Mutating a nanobody against a bacterial thiamine-binding protein

Target, a bacterial thiamine-binding protein: MNHISKAYQYFLFDFCLIKERIPMLAHIQFIPVGTGEELKELIAKTVDIIEKTELDYQLTSMGTLVEGEWDEIMALVRKCHDTLFEQANRIVTSIVLDDRKDAKNRLKGKVLEVEYALGRSLKTAGLT

Starting nanobody (VHH), the binder: QVQLQESGGGLVQAGGSLRLSCAASGRTHRVRAMAWFRQTPGKEREFVAAIHLRDGETLYADSVKGRLTISRGNAKNTVSLQMNVLKPDDTAVYYCAAFTLSRRRIDYYWGQGTQVTVSS

Predicted structure:
């Protein structure tokens, strides 16, 4: 009952994807310069901003991984900078983007191959 | 992570109308499309209609084109199915579905279904 036929899966997969950009993976690291002991609190503020976007993210020891579209990622970075500048005078930020033209074809093939082998739909996990 | 709540089902005479509604809640930021399916006992779920949430483009099964209309509600992640000129053959459990898109997968979420019964 929870499955749809393979034909409908292909059909709706194309309908869902034909107009959508596959989200990028962004690794973002904010380095406020000259903040000393305040660094921990400043980084916590950026995490709160990221959480409020409802984008999938994962904190790492070297920054934050975020899944999102171009405008979402850039708006997030700008908002974090605005907040950090309330207490820092200089910020060095690195952003690495993994953005792939062929991701729709890979996603379609991967999902359907696994669902076919298992005979069920797979549930999406977040960026953890 | 996405919960769907259908409403609006019931008993109606042939030739009548019903409006089904579905609201998605939970982690809905990745929902890109919503759809209606229907199922009669002993058969597979049959596609009815789908709508792309960002631009409102719709898709219909040939068997329902012209009689059933899917539309977006004013609130995000809400869709409805206007059902006109109902026939006994339209009797089924109607399921709302939502399709989420992430970087590495697409998932489907289903509601519990709402019964539509069309009497002669």
């Amino acid at each position: 009952m929870n499955h749809i036929s393979k034909a409908y899966q292909y059909f709706l997969f194309d309908f869902c994807l034909i107009k959508e950009r596959i989200p990028m993976l962004a690794h973002i690291q904010f380095i406020p310069v000259g903040t000393g002991e305040e660094l921990k609190e400043l980084i916590a503020k950026t995490v709160d901003i990221i959480e409020k976007t409802e984008l999938d993210y994962q904190l790492t020891s070297m920054g934050t991984l975020v899944e999102g579209e171009w405008d979402e990622i850039m708006a997030l970075v700008r908002k974090c900078h605005d907040t950090l500048f309330e207490q820092a005078n200089r910020i060095v930020t690195s952003i690495v983007l993994d953005d792939r033209k062929d991701a729709k074809n890979r996603l379609k093939g991967k999902v359907l191959e696994v669902e076919y082998a298992l005979g069920r739909s797979l549930k999406t996990a977040g960026l953890t | 992570q996405v919960q769907l709540q259908e409403s609006g089902g019931g008993l109606v005479q042939a030739g009548g109308s019903l409006r089904l509604s579905c609201a998605a809640s939970g982690r809905t930021h990745r929902v890109r499309a919503m759809a209606w399916f229907r199922q009669t006992p002993g058969k597979e779920r049959e596609f009815v209609a789908a709508i792309h949430l960002r631009d409102g483009e719709t898709l219909y099964a040939d068997s329902v084109k012209g009689r059933l209309t899917i539309s977006r509600g004013n609130a995000k992640n809400t869709v409805s199915l206007q059902m006109n000129v109902l026939k006994p053959d339209d009797t089924a459990v109607y399921y709302c579905a939502a399709f989420t898109l992430s970087r590495r997968r697409i998932d489907y979420y289903w509601g519990q279904g709402t019964q539509v019964t069309v009497s002669s």

The target's site combines a hydrophobic helical face (Y8, F11, L12, F13, F15, L17), a loop carrying K19, E20, I22 and P23, and an acidic region (E54, D56, E67, E69, D98) beside the strand residues M24 and L25. The binder's CDR1 lies against the acidic region, CDR2 sits around target F15 to E20, and CDR3 stretches from the helix to the strands, with framework aromatics also covering the helix.

Numbering runs sequentially along each chain, without an antibody scheme. Mutations are always in the binder, and each variant is built on and compared with the reference, the best design so far. All structures and effects here come from computation, not from experiment.

1. H29K+S102K is predicted to impair binding. In CDR1, H29 packs against target E54 and L55 and hydrogen-bonds to the E54 backbone, while S102 in CDR3 only grazes the target. Lysines might seem suited to the acidic surroundings, but the variant cannot be placed reliably, so its contacts offer no explanation.

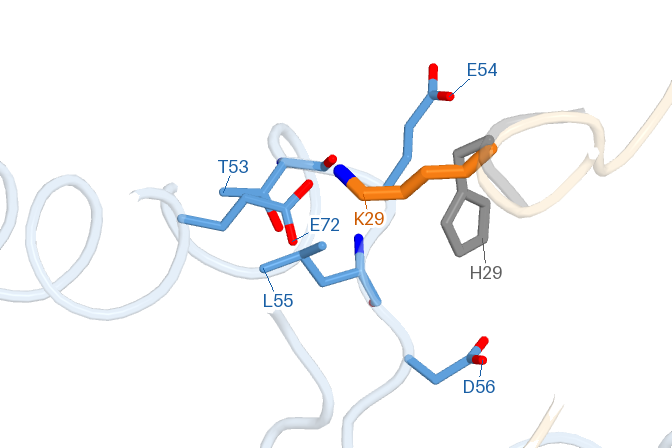
H29K near target E54, L55 and D56, with the variant overlaid on the earlier pose, the old side chain in gray, the new in orange and target residues in blue. Only one of the repeated predictions is pictured each time, with dashes for its possible hydrogen bonds; the discussion ignores those that don't recur across predictions.

2. H29G+S102T is computed to be unfavorable. Glycine removes the ring that rests on target E54 and L55, whereas threonine adds just a methyl group. Losing the histidine is a plausible cause, though the binding geometry is too uncertain to confirm it.

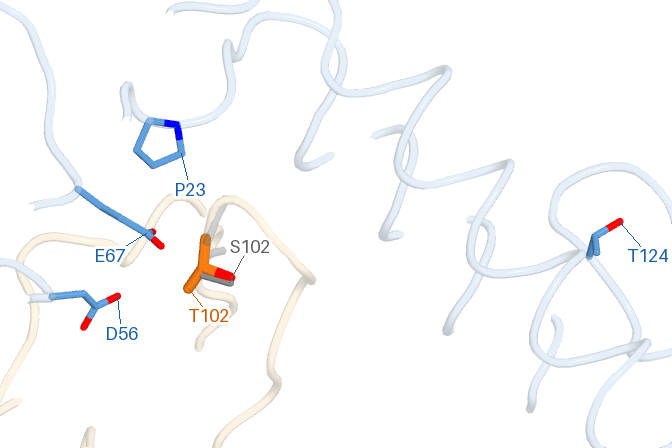
S102T near target P23, D56 and E67.

3. R54M+Y108L is predicted to be deleterious. Methionine cannot keep the salt bridges from R54 in CDR2 to target E20 and E69, and leucine replaces the CDR3 ring packed against target I4 and Q9. No dependable model of the complex emerges, and either change could be responsible.

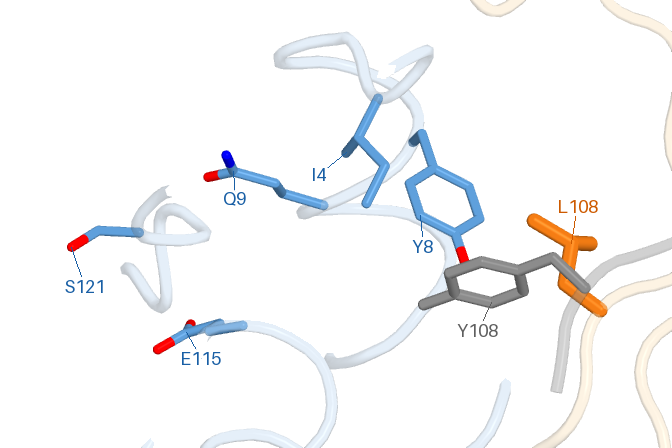
Y108L near target I4, Y8 and Q9.

4. I51L+R103P is predicted to impair binding severely. I51 in CDR2 hardly reaches target F15, but R103 in CDR3 packs against target M24 and L25, pairs with D98 and hydrogen-bonds through its backbone to E67. Proline lacks both the long side chain and the backbone NH, making it the likelier cause, although the variant's position on the target is unresolved.

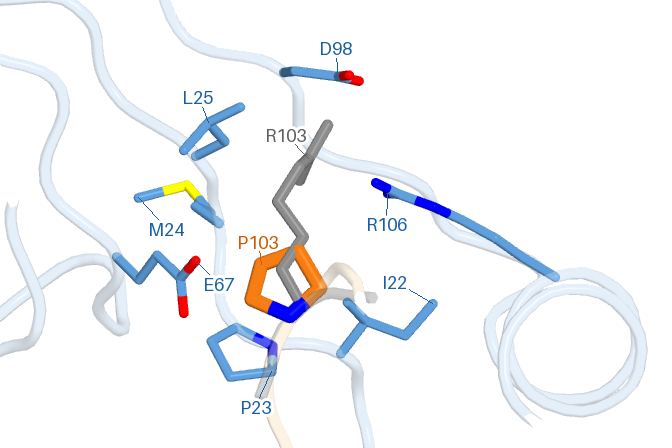
R103P near target M24, L25, E67 and D98.

5. R30Y+R105G is computed to be strongly favorable. In CDR1, R30 forms salt bridges with target D56 and E67. Y30 instead packs against both and against P23, and hydrogen-bonds to the backbones of D56 and E67. A ring with a polar tip may fit this spot better than a flexible cation. Position 105 in CDR3 has little target contact before or after, but glycine could help through loop shape. Both mutations enter the reference.

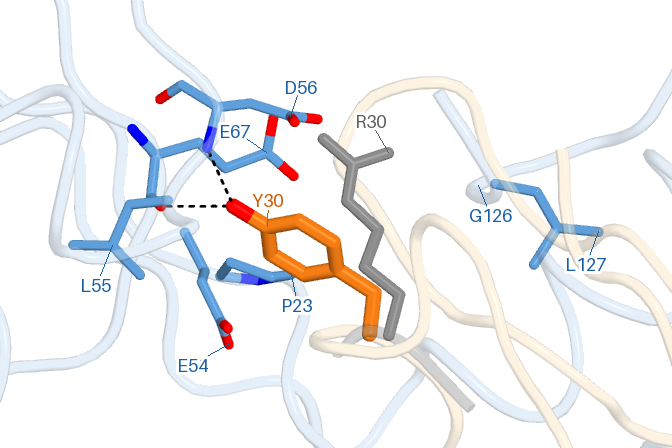
R30Y near target P23, D56 and E67.

6. R27Y+Y30F is predicted to be strongly deleterious. This pair removes the group that salt-bridges CDR1's R27 to target D56, along with the Y30 hydroxyl that can bond to the target backbone. Both losses could matter, but there is no trustworthy pose to distinguish them.

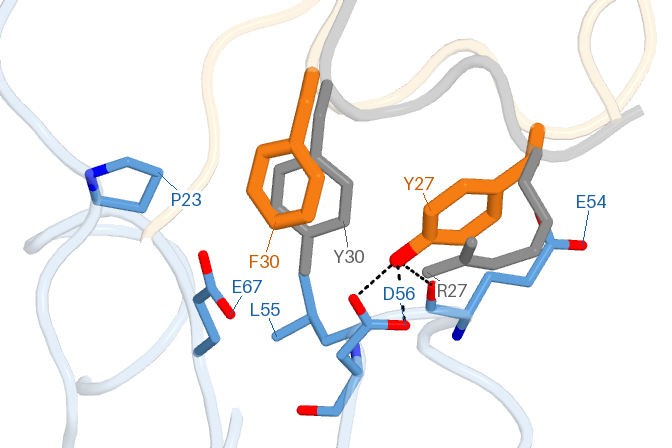
R27Y+Y30F near target E54, D56 and E67.

7. With Y30L+Y108F, predicted binding is greatly impaired. L30 only brushes target D56, giving up the tyrosine's packing and hydrogen bonds, and binder R103 loses its backbone bond to target E67. F108 packs against target F13 just as Y108 does in the reference, which points to position 30 as the main cause.

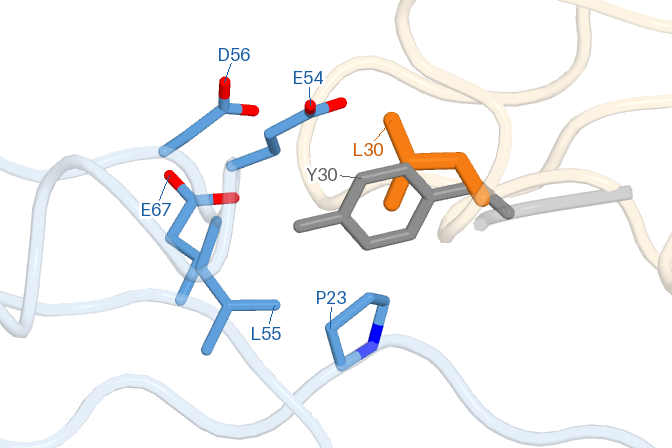
Y30L near target P23, D56 and E67.

8. R32L+L101I is computed to be highly unfavorable. L32 in CDR1 packs against target C16 and E20 but cannot reproduce the arginine's salt bridges to E20 and E69. I101 in CDR3 keeps target L17 and I22 while losing E20. Leaving the glutamates without this positive partner is probably the greater cost.

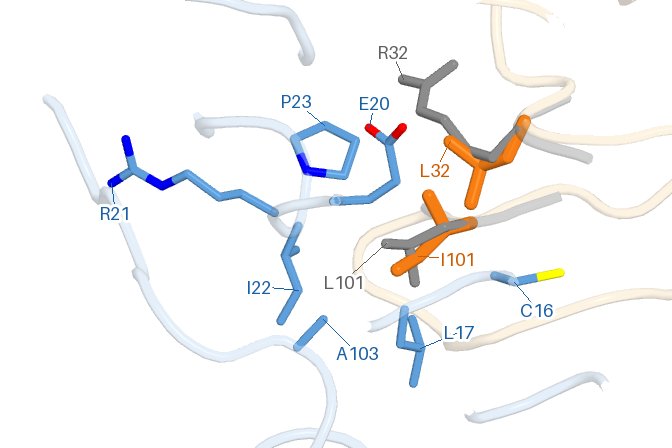
R32L+L101I near target C16, L17, E20 and I22.

9. S102R+R103F is predicted to improve binding. Where serine makes little contact, R102 forms salt bridges with target D56 and E67. F103 gives up the salt bridge to target D98 but keeps the backbone bond to E67 and packs against M24, L25, E67, D98 and R100. Shifting the charge by one position plausibly suits the acidic patch while relieving repulsion between binder R103 and target R100. The two mutations are carried into the reference together, their separate contributions unknown.

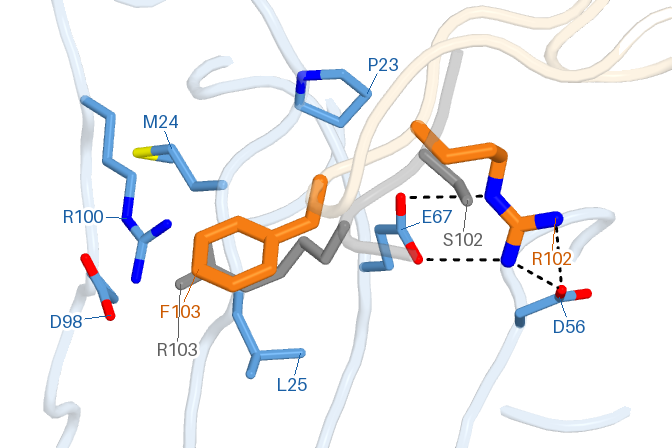
S102R+R103F near target M24, L25, D56, E67, D98 and R100.

10. R32L+E57F is predicted to impair binding sharply. The salt bridges from position 32 to target E20 and E69 disappear again. In CDR2, F57 packs against target F15 at the expense of a salt bridge to K19, and binder H52 and D55 also stop packing against that lysine. New hydrophobic contacts apparently cannot replace these charge pairs.

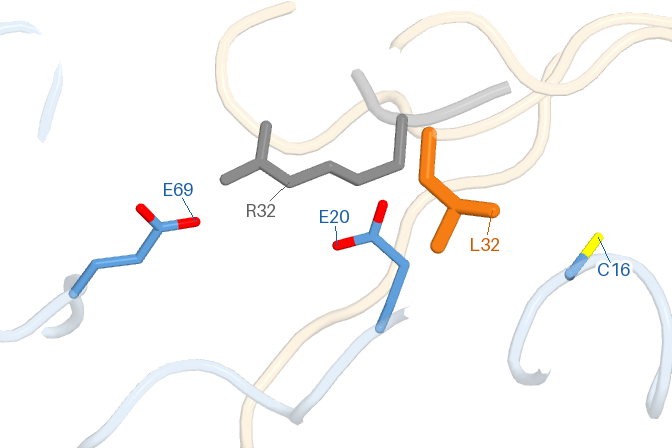
R32L near target C16, E20 and E69.

11. L101T+Y108Q is predicted to be neutral. T101 retains target E20 and I22 but loses L17 and P23, while Q108 hydrogen-bonds to target Y8 where the tyrosine bonds to Q9. Both positions seem to tolerate some change, unless the effects cancel. The reference is unchanged.

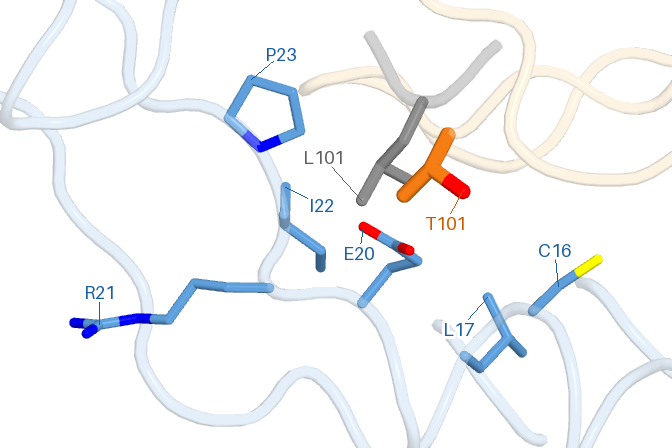
L101T near target L17, E20, I22 and P23.

12. For L101F+R102F, the computed effect is strongly unfavorable. F101 packs against target C16 and E20, abandoning L17, I22 and P23, and F102 makes only glancing contact in place of the salt bridges to D56 and E67. Binder R54 also loses its salt bridge to target E20. The rings may fit poorly here, adding to the cost of the lost charge.

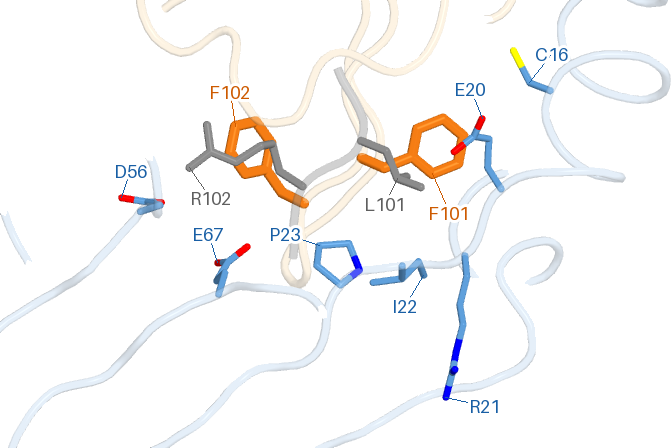
L101F+R102F near target C16, E20, I22, D56 and E67.

13. R102T+F103Y is predicted to be deleterious. Y103 gains hydrogen bonds to target D98 and R100 but loses M24, and T102 scarcely contacts the target. The new bonds seem insufficient to offset the missing salt bridges to target D56 and E67.

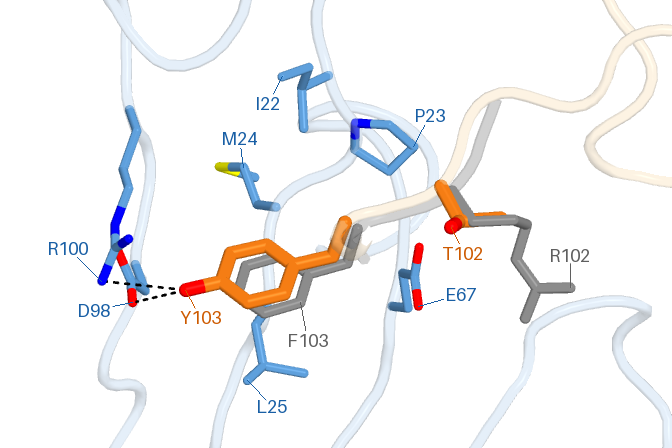
R102T+F103Y near target M24, E67, D98 and R100.

14. H29N+L101Q is computed to be very unfavorable. N29 still packs against target E54 and bonds to its backbone, but loses the histidine's contact with L55 and hydrogen bond to E72. Q101 keeps only target I22. Since threonine is tolerated at 101 in variant 11, polarity there is unlikely to be the whole explanation.

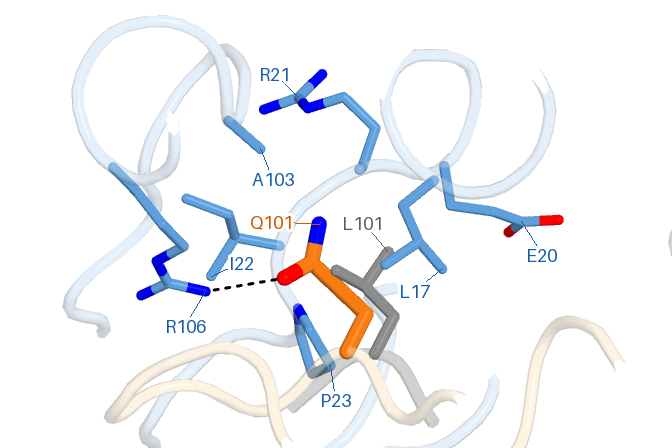
L101Q near target L17, E20, I22 and P23.

15. L59D+F103L is predicted to impair binding. D59 in CDR2 still lies against target F11 and F15, an unpromising environment for a carboxylate. L103 keeps the backbone bond to target E67 and picks up I22 and R106, but loses M24, D98 and R100. The misplaced charge, the missing ring or both may be responsible.

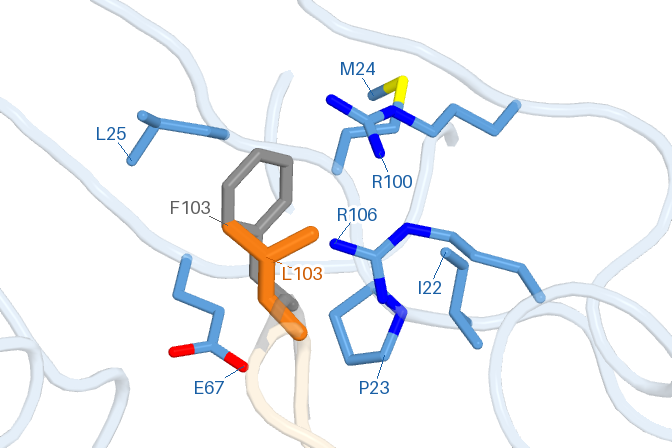
F103L near target I22, M24, L25, E67 and R100.

16. L59W+F99L is predicted to leave binding about the same. W59 holds on to target F15 and exchanges F11 for C16, while L99 in CDR3 moves from target L12 and C16 to F13 and L17. The helix appears to accept alternative hydrophobic arrangements. Neither mutation is kept.

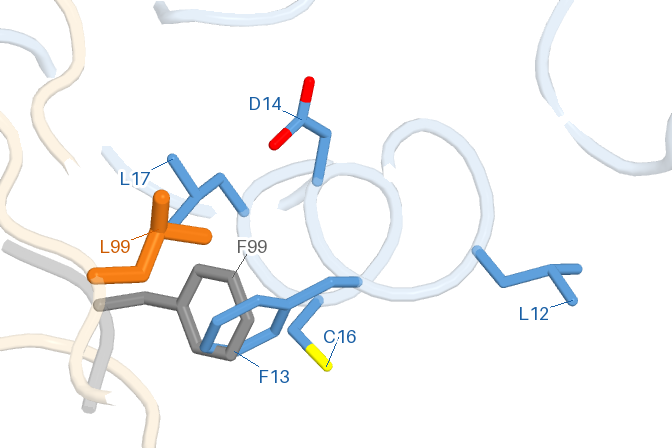
F99L near target L12, F13, C16 and L17.

The best design overall is variant 9, which carries R30Y+S102R+R103F+R105G. It is predicted to bind far better than the starting nanobody, with moderate confidence in the modelled interface.

Final sequence: QVQLQESGGGLVQAGGSLRLSCAASGRTHYVRAMAWFRQTPGKEREFVAAIHLRDGETLYADSVKGRLTISRGNAKNTVSLQMNVLKPDDTAVYYCAAFTLRFRGIDYYWGQGTQVTVSS

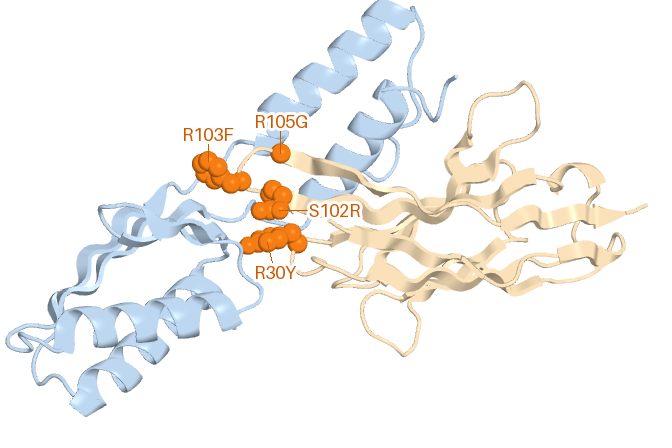
The final complex, with the target in pale blue, the binder in pale orange and the side chains that differ from the start as orange spheres.

Because the mutations come in pairs, preferences at single positions are inferences. The predictions favor a binder that meets target D56 and E67 with tyrosine at 30, for packing and backbone hydrogen bonds, and with arginines at 27 and 102. They favor histidine at 29 against target E54 and L55, and phenylalanine at 103 against M24, L25 and R100, with its backbone bonded to E67. Around the target's loop, they favor keeping binder R32 and R54 paired with E20 and E69, and binder D55 and E57 paired with K19.

There is more latitude along the target's helix, where binder positions 59 and 99 accept other hydrophobic side chains, 101 takes leucine or threonine, and 108 takes tyrosine or glutamine. The changes to avoid, as computed, are stripping the hydroxyl or ring from 30, replacing the salt bridges at 32, 54, 57 or 102 with uncharged groups, putting proline at 103, and setting an acid against target F11 and F15.